The target was a VapC family toxin from Actinomycetota, a ribonuclease with a PIN domain. Its sequence: MKAVVDASVAVSLMLNPSLRAISAQLAGYDSLHAPGHFDVECTSAFRKAMLRGSLTFEQFGRLALAVPLFPVRRHLIGDLVPRMVEISRNSTMYDAAYIALAEGLSADLISSDQRLRSVPGLRCRVLQLPANQT

The starting design was a 65-residue helical minibinder: NKKLRIIRRIIYFNLIIYLAEIIEEIAYFENNPPKDEEELKEYKEKYKKALKYYEALKELLKILK

This is the structural model for those sequences.
């Protein structure tokens, strides 16, 4: 079984090392995949955390440099656009790319966003990993 | 062997997690230097070691990727 990994899951794993169970679940898949904008989404999340004061600039930089080491295969998404349009009424185009990629690969979609489960007409299983516990 | 491939991927993910932990440790050192001169010497040694591990671990992950 293949998985498509949402940027939110990768960011959560990197910012909260106590989420070891997530890494074990991800390691059980045959391969991990993401759309090409995955890296921009991860680094953007780290930059937002830095602007809010949760990370220093140097910490943000070190985390951002680690993003390319995250073990996902990056995909161009141009061929997915027709399917992304079909589901666009009920999702952002960023989310639609993840869904369309997961469908095209016959993969699970791994996300922390519970709203993805509610998108009608999905052709892939959506697995929500644990919400933040404070 | 499928079991061995899963174990290898778990190890790789654990190294990613360890890299994130080292990054957090480095940030702690950078924001919390001790004021006492004797403690500062030990602190500088630990900080330099953490930076060295950070660089080495990045290179290891690039090799294993």
């Amino acid at each position: 079984m293949k998985a498509v990994v949402d940027a939110s899951v990768a960011v959560s794993l990197m910012l909260n090392p106590s989420l070891r169970a997530i890494s074990a679940q991800l390691a059980g898949y045959d391969s991990l995949h993401a759309p090409g904008h995955f890296d921009v989404e991860c680094t953007s999340a780290f930059r937002k955390a830095m602007l809010r004061g949760s990370l220093t600039f140097e910490q943000f930089g070190r985390l951002a440099l680690a993003v390319p080491l995250f073990p996902v295969r990056r995909h161009l998404i141009g061929d997915l656009v027709p399917r992304m349009v079909e589901i666009s009424r009920n999702s952002t185009m960023y989310d639609a790319a993840y869904i369309a990629l997961a469908e095209g690969l016959s993969a699970d979609l791994i996300s922390s966003d519970q709203r993805l489960r509610s998108v009608p007409g999905l052709r892939c299983r959506v697995l929500q990993l644990p919400a933040n516990q404070t | 062997n499928k079991k061995l491939r899963i174990i290898r991927r778990i190890i790789y993910f654990n190294l990613i997690i360890y890299l994130a932990e080292i990054i957090e440790e480095i940030a702690y050192f950078e924001n919390n230097p001790p004021k006492d001169e004797e403690e500062l010497k030990e602190y500088k040694e630990k900080y330099k070691k953490a930076l060295k591990y950070y660089e080495a671990l990045k290179e290891l992950l690039k090799i294993l990727k």

The site was built mostly from helices. Target Met14, Leu26, Ala27, Leu63, Leu69, Phe70 and Pro71 offered nonpolar surface, with the charged Arg20, Asp30 and Arg62 alongside. The binder met it mainly through its first helix, with support from its second helix and tail.

All structures and binding outcomes here were predicted in silico, and none was measured. Each mutant was made from, and compared with, the best design so far, called the incumbent. Substitutions were always in the binder.

## Mutant 1

Tyr12Trp + Glu30Gln changed two well-separated positions on the first helix. Tyr12 had rested on target Pro71 and hydrogen-bonded to the backbone of Leu69, while Glu30 had formed a salt bridge with target Arg62.

Predicted affinity decreased sharply, and the mutant could not be placed reliably on the target. Tryptophan lacks tyrosine's hydroxyl and glutamine lacks glutamate's charge, so either loss might have been responsible.

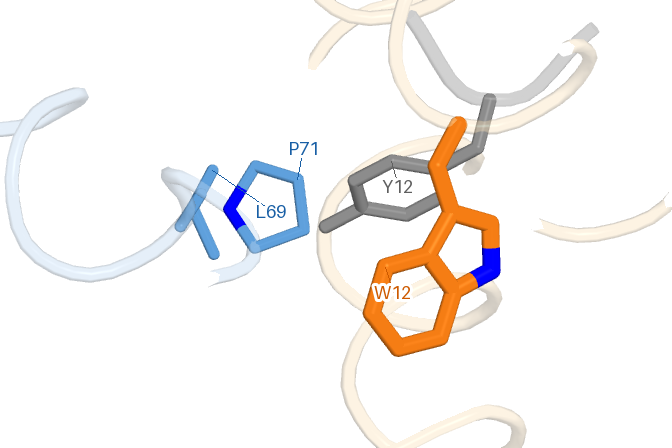
Tyr12Trp is shown with the old side chain in gray, the new one in orange, and target Leu69 and Pro71 in blue. Throughout, dashed lines are the polar contacts of just the one model drawn; only those that persist from model to model count as bonds in the text.

## Mutant 2

Next came Lys2Asn + Arg9Lys + Ile23His. Lys2 had grazed target Asp30. Arg9 had lain against target Ala27 and Asp30, hydrogen-bonding to the backbone of Tyr29 and Asp30. Ile23 had contacted target Gln59, Arg62 and Leu63.

The modelled interface deteriorated badly, leaving no dependable binding mode. The shorter lysine may have missed arginine's hydrogen bonds, or polar histidine may have suited isoleucine's place poorly.

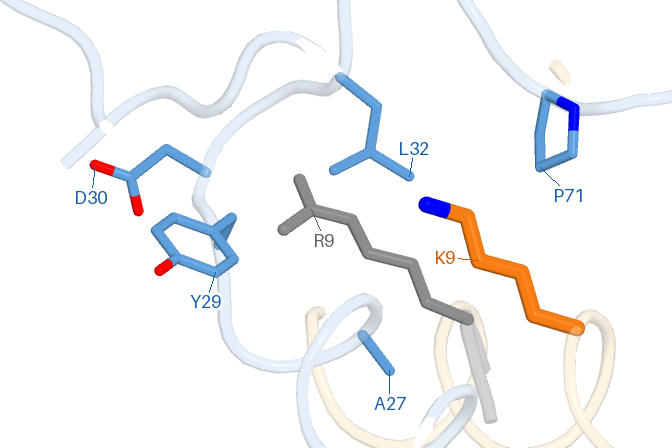
Arg9Lys, with the mutant laid onto the earlier design's pose, appears near target Ala27, Tyr29 and Asp30.

## Mutant 3

Arg9Leu + Ile17Leu + Tyr54Gln involved both helices. Arg9 had bonded to the target backbone, Ile17 had touched target Pro17, and Tyr54, on the second helix, had leaned on target Arg62.

The predicted effect was strongly negative, and the binder sat differently. Leu9 met target Leu26 and Ala27, Leu17 still reached target Pro17, and Gln54 found no stable partner. Losing holds at both ends of the site may have let the binder shift.

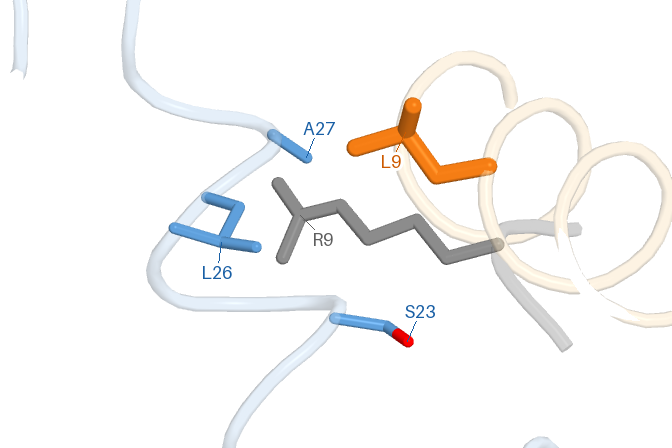
Arg9Leu, with the old binder laid onto the new pose, appears beside target Ser23, Leu26 and Ala27.

## Mutant 4

Ile16Phe + Ala20Ile + Glu21Asp altered the middle of the first helix. The old residues had touched target Leu69, Met14 and Pro17, respectively.

Predicted affinity increased, and this mutant became the incumbent. Phe16 spread across target Met14, Ala66, Leu69 and Phe70, Ile20 stayed on target Met14, and Asp21 formed a salt bridge with target Arg20. Fuller hydrophobic packing and the new charge pair probably outweighed packing lost at target Ala27 and Pro17, although no substitution could be credited alone.

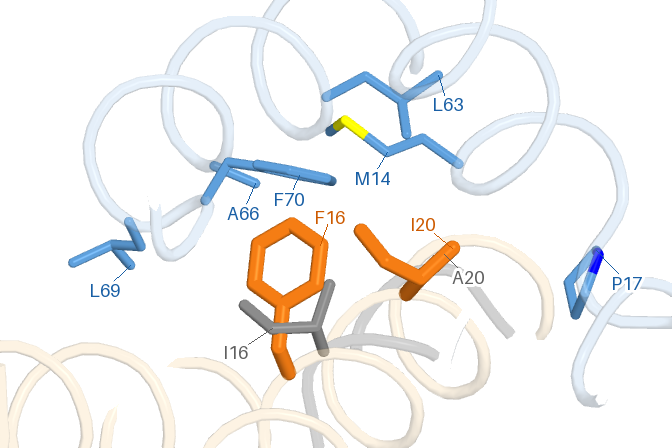
Ile16Phe + Ala20Ile are drawn with target Met14, Ala66, Leu69 and Phe70.

## Mutant 5

Ile10Leu + Tyr12Phe + Lys65Met followed. Ile10 had skimmed target Ala27, and Tyr12 had bonded to the backbone of target Leu69. The terminal Lys65 had bonded to the backbone of target Pro68 and Phe70, near the like-charged Arg74.

The predicted effect was about neutral, so the incumbent stayed. Leu10 settled on target Ala27, Phe12 on target Pro71, and Met65 on target Pro68 and Leu69. Added packing and relief from repulsion may have balanced the lost hydrogen bonds.

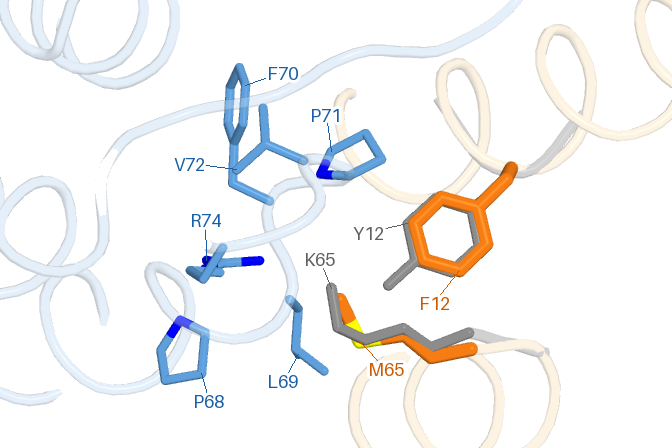
Tyr12Phe + Lys65Met are shown with target Pro68, Leu69, Pro71 and Arg74.

## Mutant 6

Phe13Ile + Leu19Glu + Asn31Gln all lay on the first helix. Phe13 had nestled among target Ser23, Leu26, Ala27, Leu32 and Pro71. Leu19 had only brushed target Ala66 and Leu69, as Asn31 had target Thr56.

Predicted affinity decreased steeply, and no convincing complex emerged. The shorter, branched isoleucine may have fitted phenylalanine's niche poorly, or Glu19 may have brought charge too near a nonpolar surface.

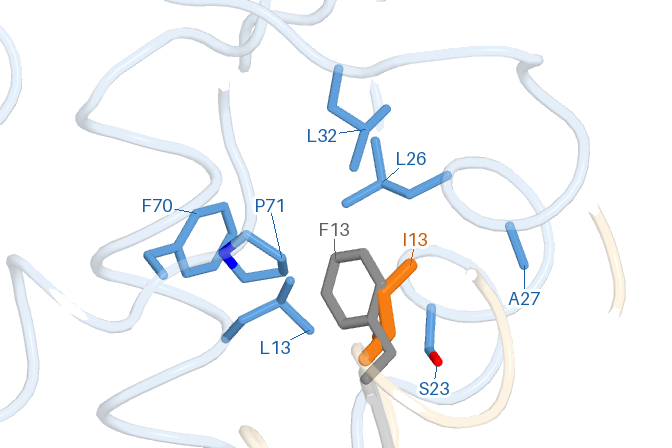
Phe13Ile is drawn among target Ser23, Leu26, Ala27, Leu32 and Pro71.

## Mutant 7

Ile20Tyr + Glu30Gln replaced the isoleucine on target Met14 and the glutamate paired with target Arg62.

The modelled interface deteriorated greatly. Tyr20 touched target Met14, Leu63 and Ala66 and bonded to the Leu63 backbone, while Gln30 hydrogen-bonded to target Glu58. New contacts were thus no guarantee of progress. The ring may have been too bulky, or the salt bridge, also removed in mutant 1, too valuable.

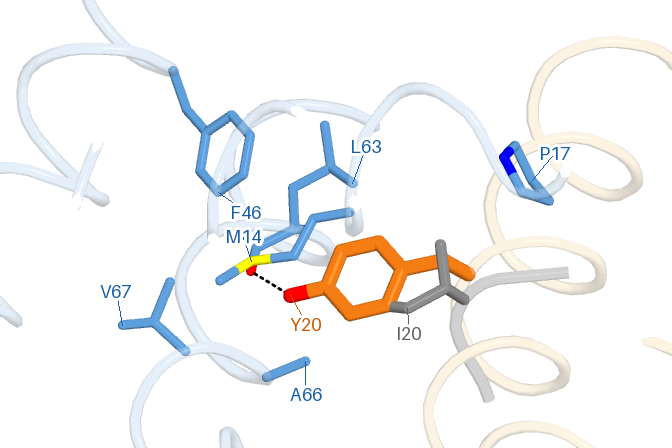
Ile20Tyr appears with target Met14, Leu63 and Ala66.

## Mutant 8

Phe13Leu + Ala27Glu exchanged the ring lying among target Ser23, Leu26, Ala27, Leu32 and Pro71, and the binder alanine facing target Gln59.

Predicted affinity was essentially unchanged, and the mutant was set aside. Binder Leu13 kept only target Ala27, and Glu27 remained on target Gln59. Binder Glu30 and Asn31 gained hydrogen bonds to that glutamine, perhaps compensating. Position 13 apparently did not require an aromatic ring.

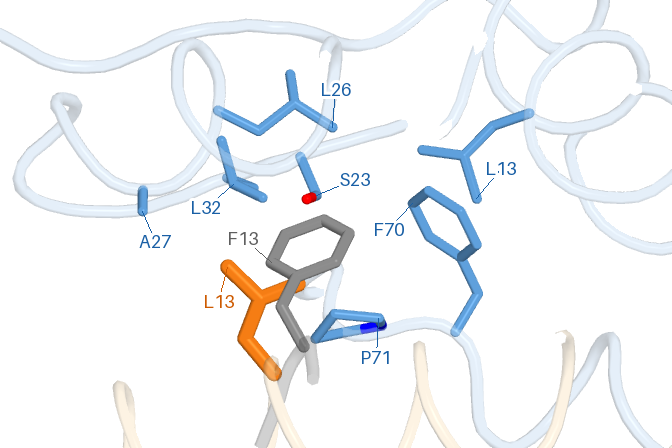
Phe13Leu is shown beside target Leu26, Ala27, Leu32 and Pro71.

## Mutant 9

Tyr12Phe + Ile20Leu + Ile23Leu removed a hydroxyl and moved two branch points. Tyr12 had bonded to the target backbone, Ile20 had touched target Met14, and Ile23 had touched target Arg62 and Leu63.

The predicted effect was negative. Phe12 kept target Pro71 without the hydrogen bond, Leu20 added target Pro17, and Leu23 lost target Leu63. Binder Asp21 also lost its salt bridge. Since Phe12 had been tolerated in mutant 5, the leucines' shape seemed the likelier cause.

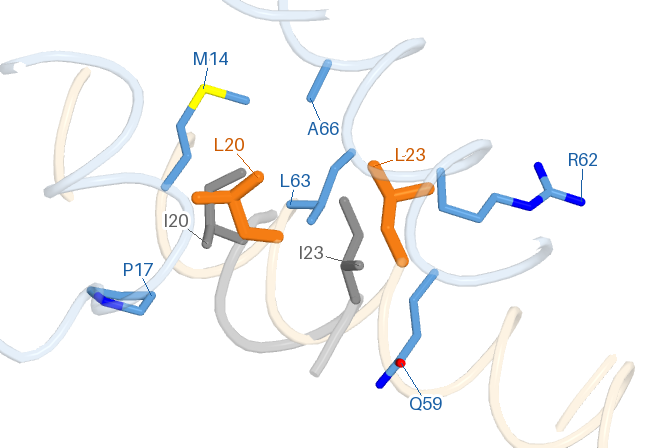
Ile20Leu + Ile23Leu are drawn with target Met14, Pro17, Arg62 and Leu63.

## Mutant 10

Phe16Tyr + Ile20Arg + Glu24Pro ran along successive helical turns. Phe16 had covered target Met14, Ala66, Leu69 and Phe70, Ile20 had shared that methionine, and Glu24 had scarcely reached target Pro17.

The modelled interface deteriorated severely, with no trustworthy placement. Each substitution offered a possible cause: a hydroxyl or a charge on hydrophobic surface, or a proline interrupting the helix's backbone hydrogen bonds.

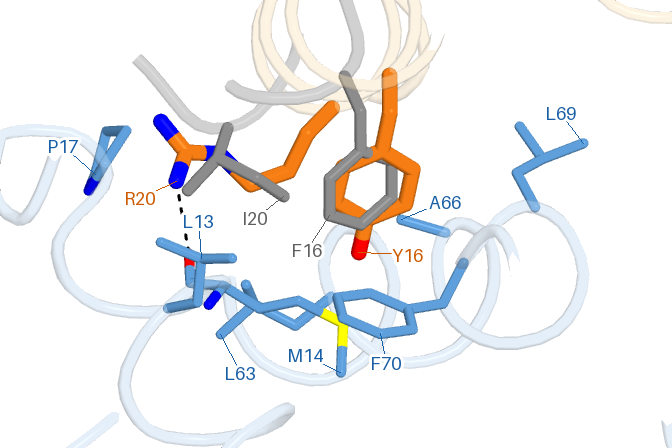
Phe16Tyr + Ile20Arg appear near target Met14, Ala66, Leu69 and Phe70.

## Mutant 11

Phe16Asn + Glu24Leu + Tyr54Leu replaced the ring on the target's Met14 and Phe70 patch, the glutamate near target Pro17, and the ring against target Arg62.

There was a large decrease in predicted affinity, and the binder's position became uncertain. Small, polar asparagine was probably a poor stand-in for Phe16, though losing Tyr54 could also have mattered.

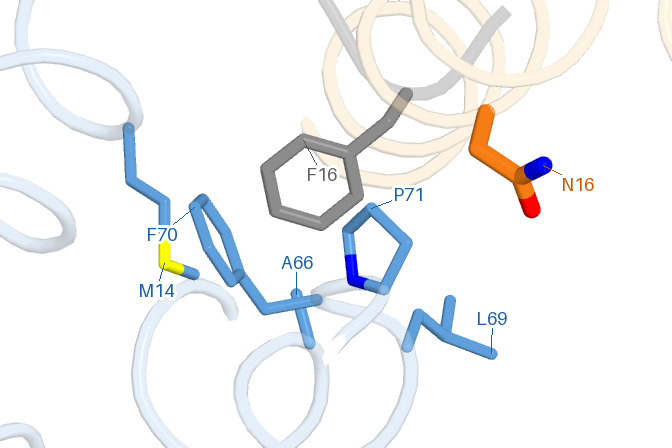
Phe16Asn is shown with target Met14, Ala66, Leu69 and Phe70.

## Mutant 12

In Ala27Thr + Tyr54Ser + Lys65Tyr, the outgoing residues had contacted target Gln59, Arg62, and the backbone of Pro68 and Phe70, respectively.

The modelled interface deteriorated. Thr27 kept target Gln59, and Tyr65 lay on target Pro71, hydrogen-bonding to Arg74 and the Val72 backbone. Ser54, however, made no lasting contact. As in mutants 3 and 11, a setback accompanied loss of the ring at position 54, suggesting that it mattered.

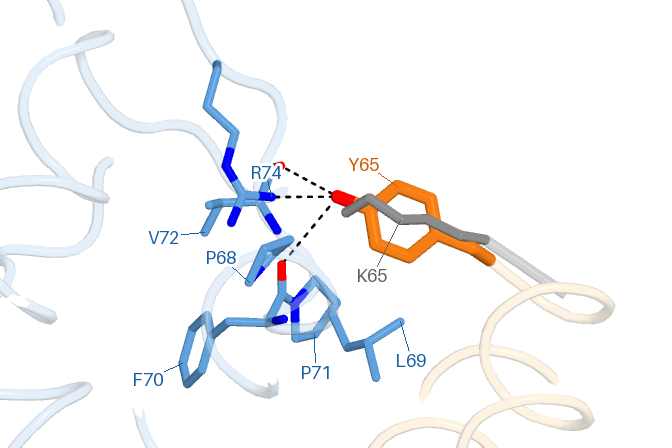
Lys65Tyr is drawn beside target Pro71, Val72 and Arg74.

## Mutant 13

Ala27Leu + Tyr54Phe again changed the residues facing target Gln59 and Arg62.

Predicted affinity held about level, and the incumbent remained. Both new side chains kept those partners, while gains and losses elsewhere may have cancelled. The ring at position 54, a flat surface for arginine to lie against, seemed more important than its hydroxyl.

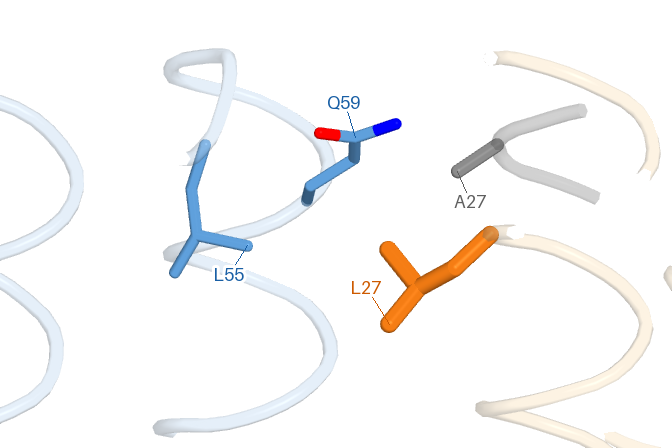
Ala27Leu appears with target Leu55 and Gln59.

## Mutant 14

Ile6Lys + Arg9Met lay early in the first helix. Ile6 had made no consistent contact, while Arg9 had rested on target Asp30 and bonded to the backbone of Tyr29 and Asp30.

The modelled interface improved, and both substitutions were carried forward. Lys6 formed a salt bridge with target Asp30, and Met9 lay against target Ala27 and Pro71. The pair plausibly divided the work, one supplying charge and the other packing. The earlier Lys9 and Leu9 mutants had lacked Lys6 and carried other changes, so methionine's own share remained unclear.

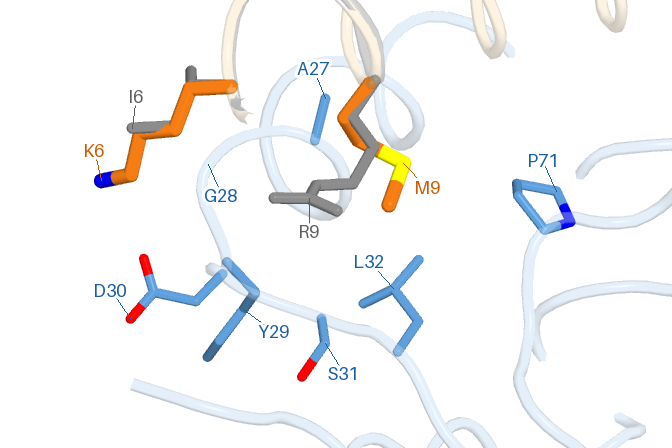
Ile6Lys + Arg9Met are shown with target Ala27, Asp30 and Pro71.

## Mutant 15

Ile23Val + Lys65Gln shortened the residue on target Arg62 and Leu63, and neutralized the lysine bonded to the backbone of target Pro68, near Arg74.

The modelled interface was about as good as before, and neither substitution was kept. Val23 held the same partners, Gln65 preserved the hydrogen bond, and binder Tyr54 gained one to the backbone of target Arg62. Valine branches where isoleucine does, which may explain its being tolerated.

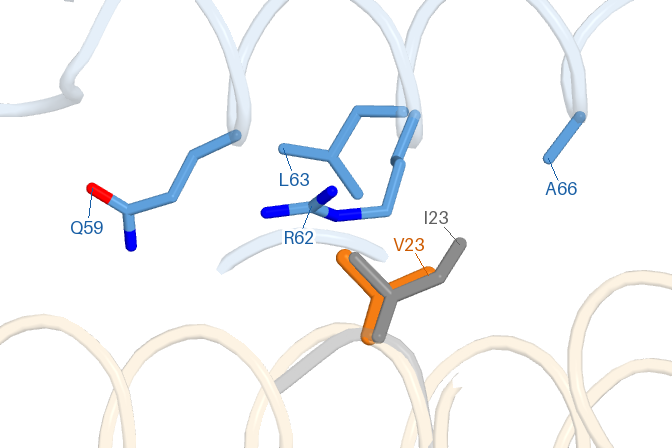
Ile23Val is drawn against target Gln59, Arg62 and Leu63.

## Mutant 16

Phe13Met + Glu24Asp + Lys65Gln spanned helix and tail. Phe13 had contacted target Ser23, Leu26, Ala27, Leu32, Phe70 and Pro71. Glu24 had by now paired with target Arg20, and Lys65 had bonded to the backbone of target Pro68.

The predicted effect was positive, making this the incumbent. Met13 kept target Ser23, Leu26, Ala27 and Pro71, while binder Met9 picked up target Leu32. Asp24 retained the salt bridge, and Gln65 retained the hydrogen bond without a like charge near target Arg74. Because Gln65 had brought no evident gain in mutant 15, flexible methionine packing or the shorter acid may have contributed more.

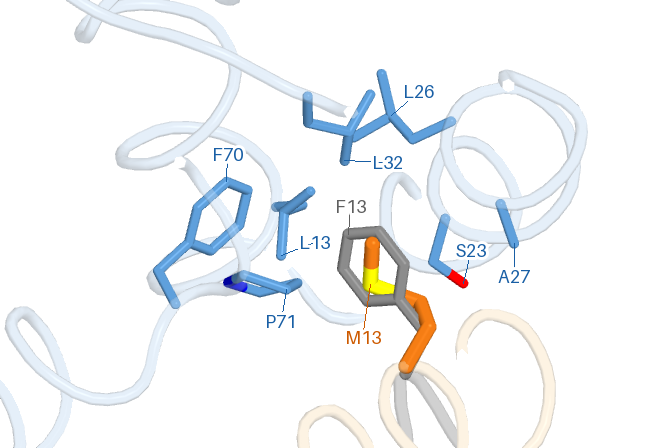
Phe13Met appears among target Ser23, Leu26, Ala27, Leu32 and Pro71.

## Mutant 17

Phe16Leu + Asp21Tyr + Gln65Asn replaced the ring on target Met14, Ala66, Leu69 and Phe70, an acid paired with target Arg20, and the amide bonded to target Pro68.

Predicted affinity decreased. Leu16 kept only target Phe70, Tyr21 traded the salt bridge for contact with target Pro17, and Asn65 merely brushed target Pro68 and Leu69. Thinner packing and lost polar interactions could each have contributed.

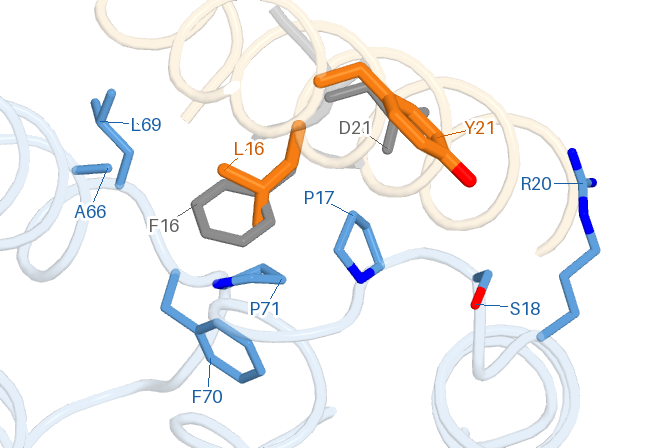
Phe16Leu + Asp21Tyr are shown with target Pro17, Arg20, Leu69 and Phe70.

## What the predictions favored

The best design was mutant 16: NKKLRKIRMIIYMNLFIYLIDIIDEIAYFENNPPKDEEELKEYKEKYKKALKYYEALKELLKILQ

It carried Ile6Lys + Arg9Met + Phe13Met + Ile16Phe + Ala20Ile + Glu21Asp + Glu24Asp + Lys65Gln. Its interface was confidently modelled, and its predicted affinity was far above that of the start.

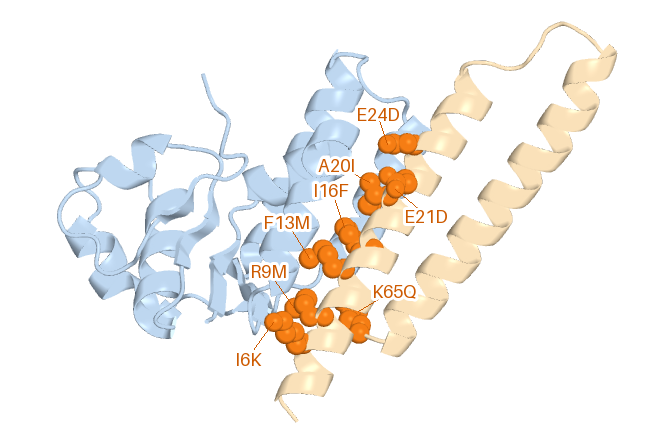
The whole final complex is shown with the target in pale blue, the binder in pale orange, and side chains that differ from the start as orange spheres.

Substitutions always came in groups, so the preferences at single positions remained inferences. The predictions favored a hydrophobic stripe along the binder's first helix. Met9 and Met13 covered the surface around target Ala27 and Pro71, and Phe16 spanned target Met14, Ala66, Leu69 and Phe70. Beta-branched residues continued the stripe, with Ile20 on target Met14 and isoleucine or valine at position 23 on target Arg62 and Leu63.

Around that stripe, they favored complementary charges: Asp21 and Asp24 for target Arg20, and Glu30 for target Arg62. Lys6 paired with target Asp30 when introduced, though that bridge was not among the final contacts. Tyrosine or phenylalanine suited binder positions 12 and 54, against target Pro71 and Arg62, while binder positions 27 and 65 allowed more variety.

The predictions disfavored mutants that put polar or charged side chains at binder positions 16, 20 or 23, shrank Phe16, placed proline in the first helix, removed the ring at position 54, or gave up the acids facing the target's arginines.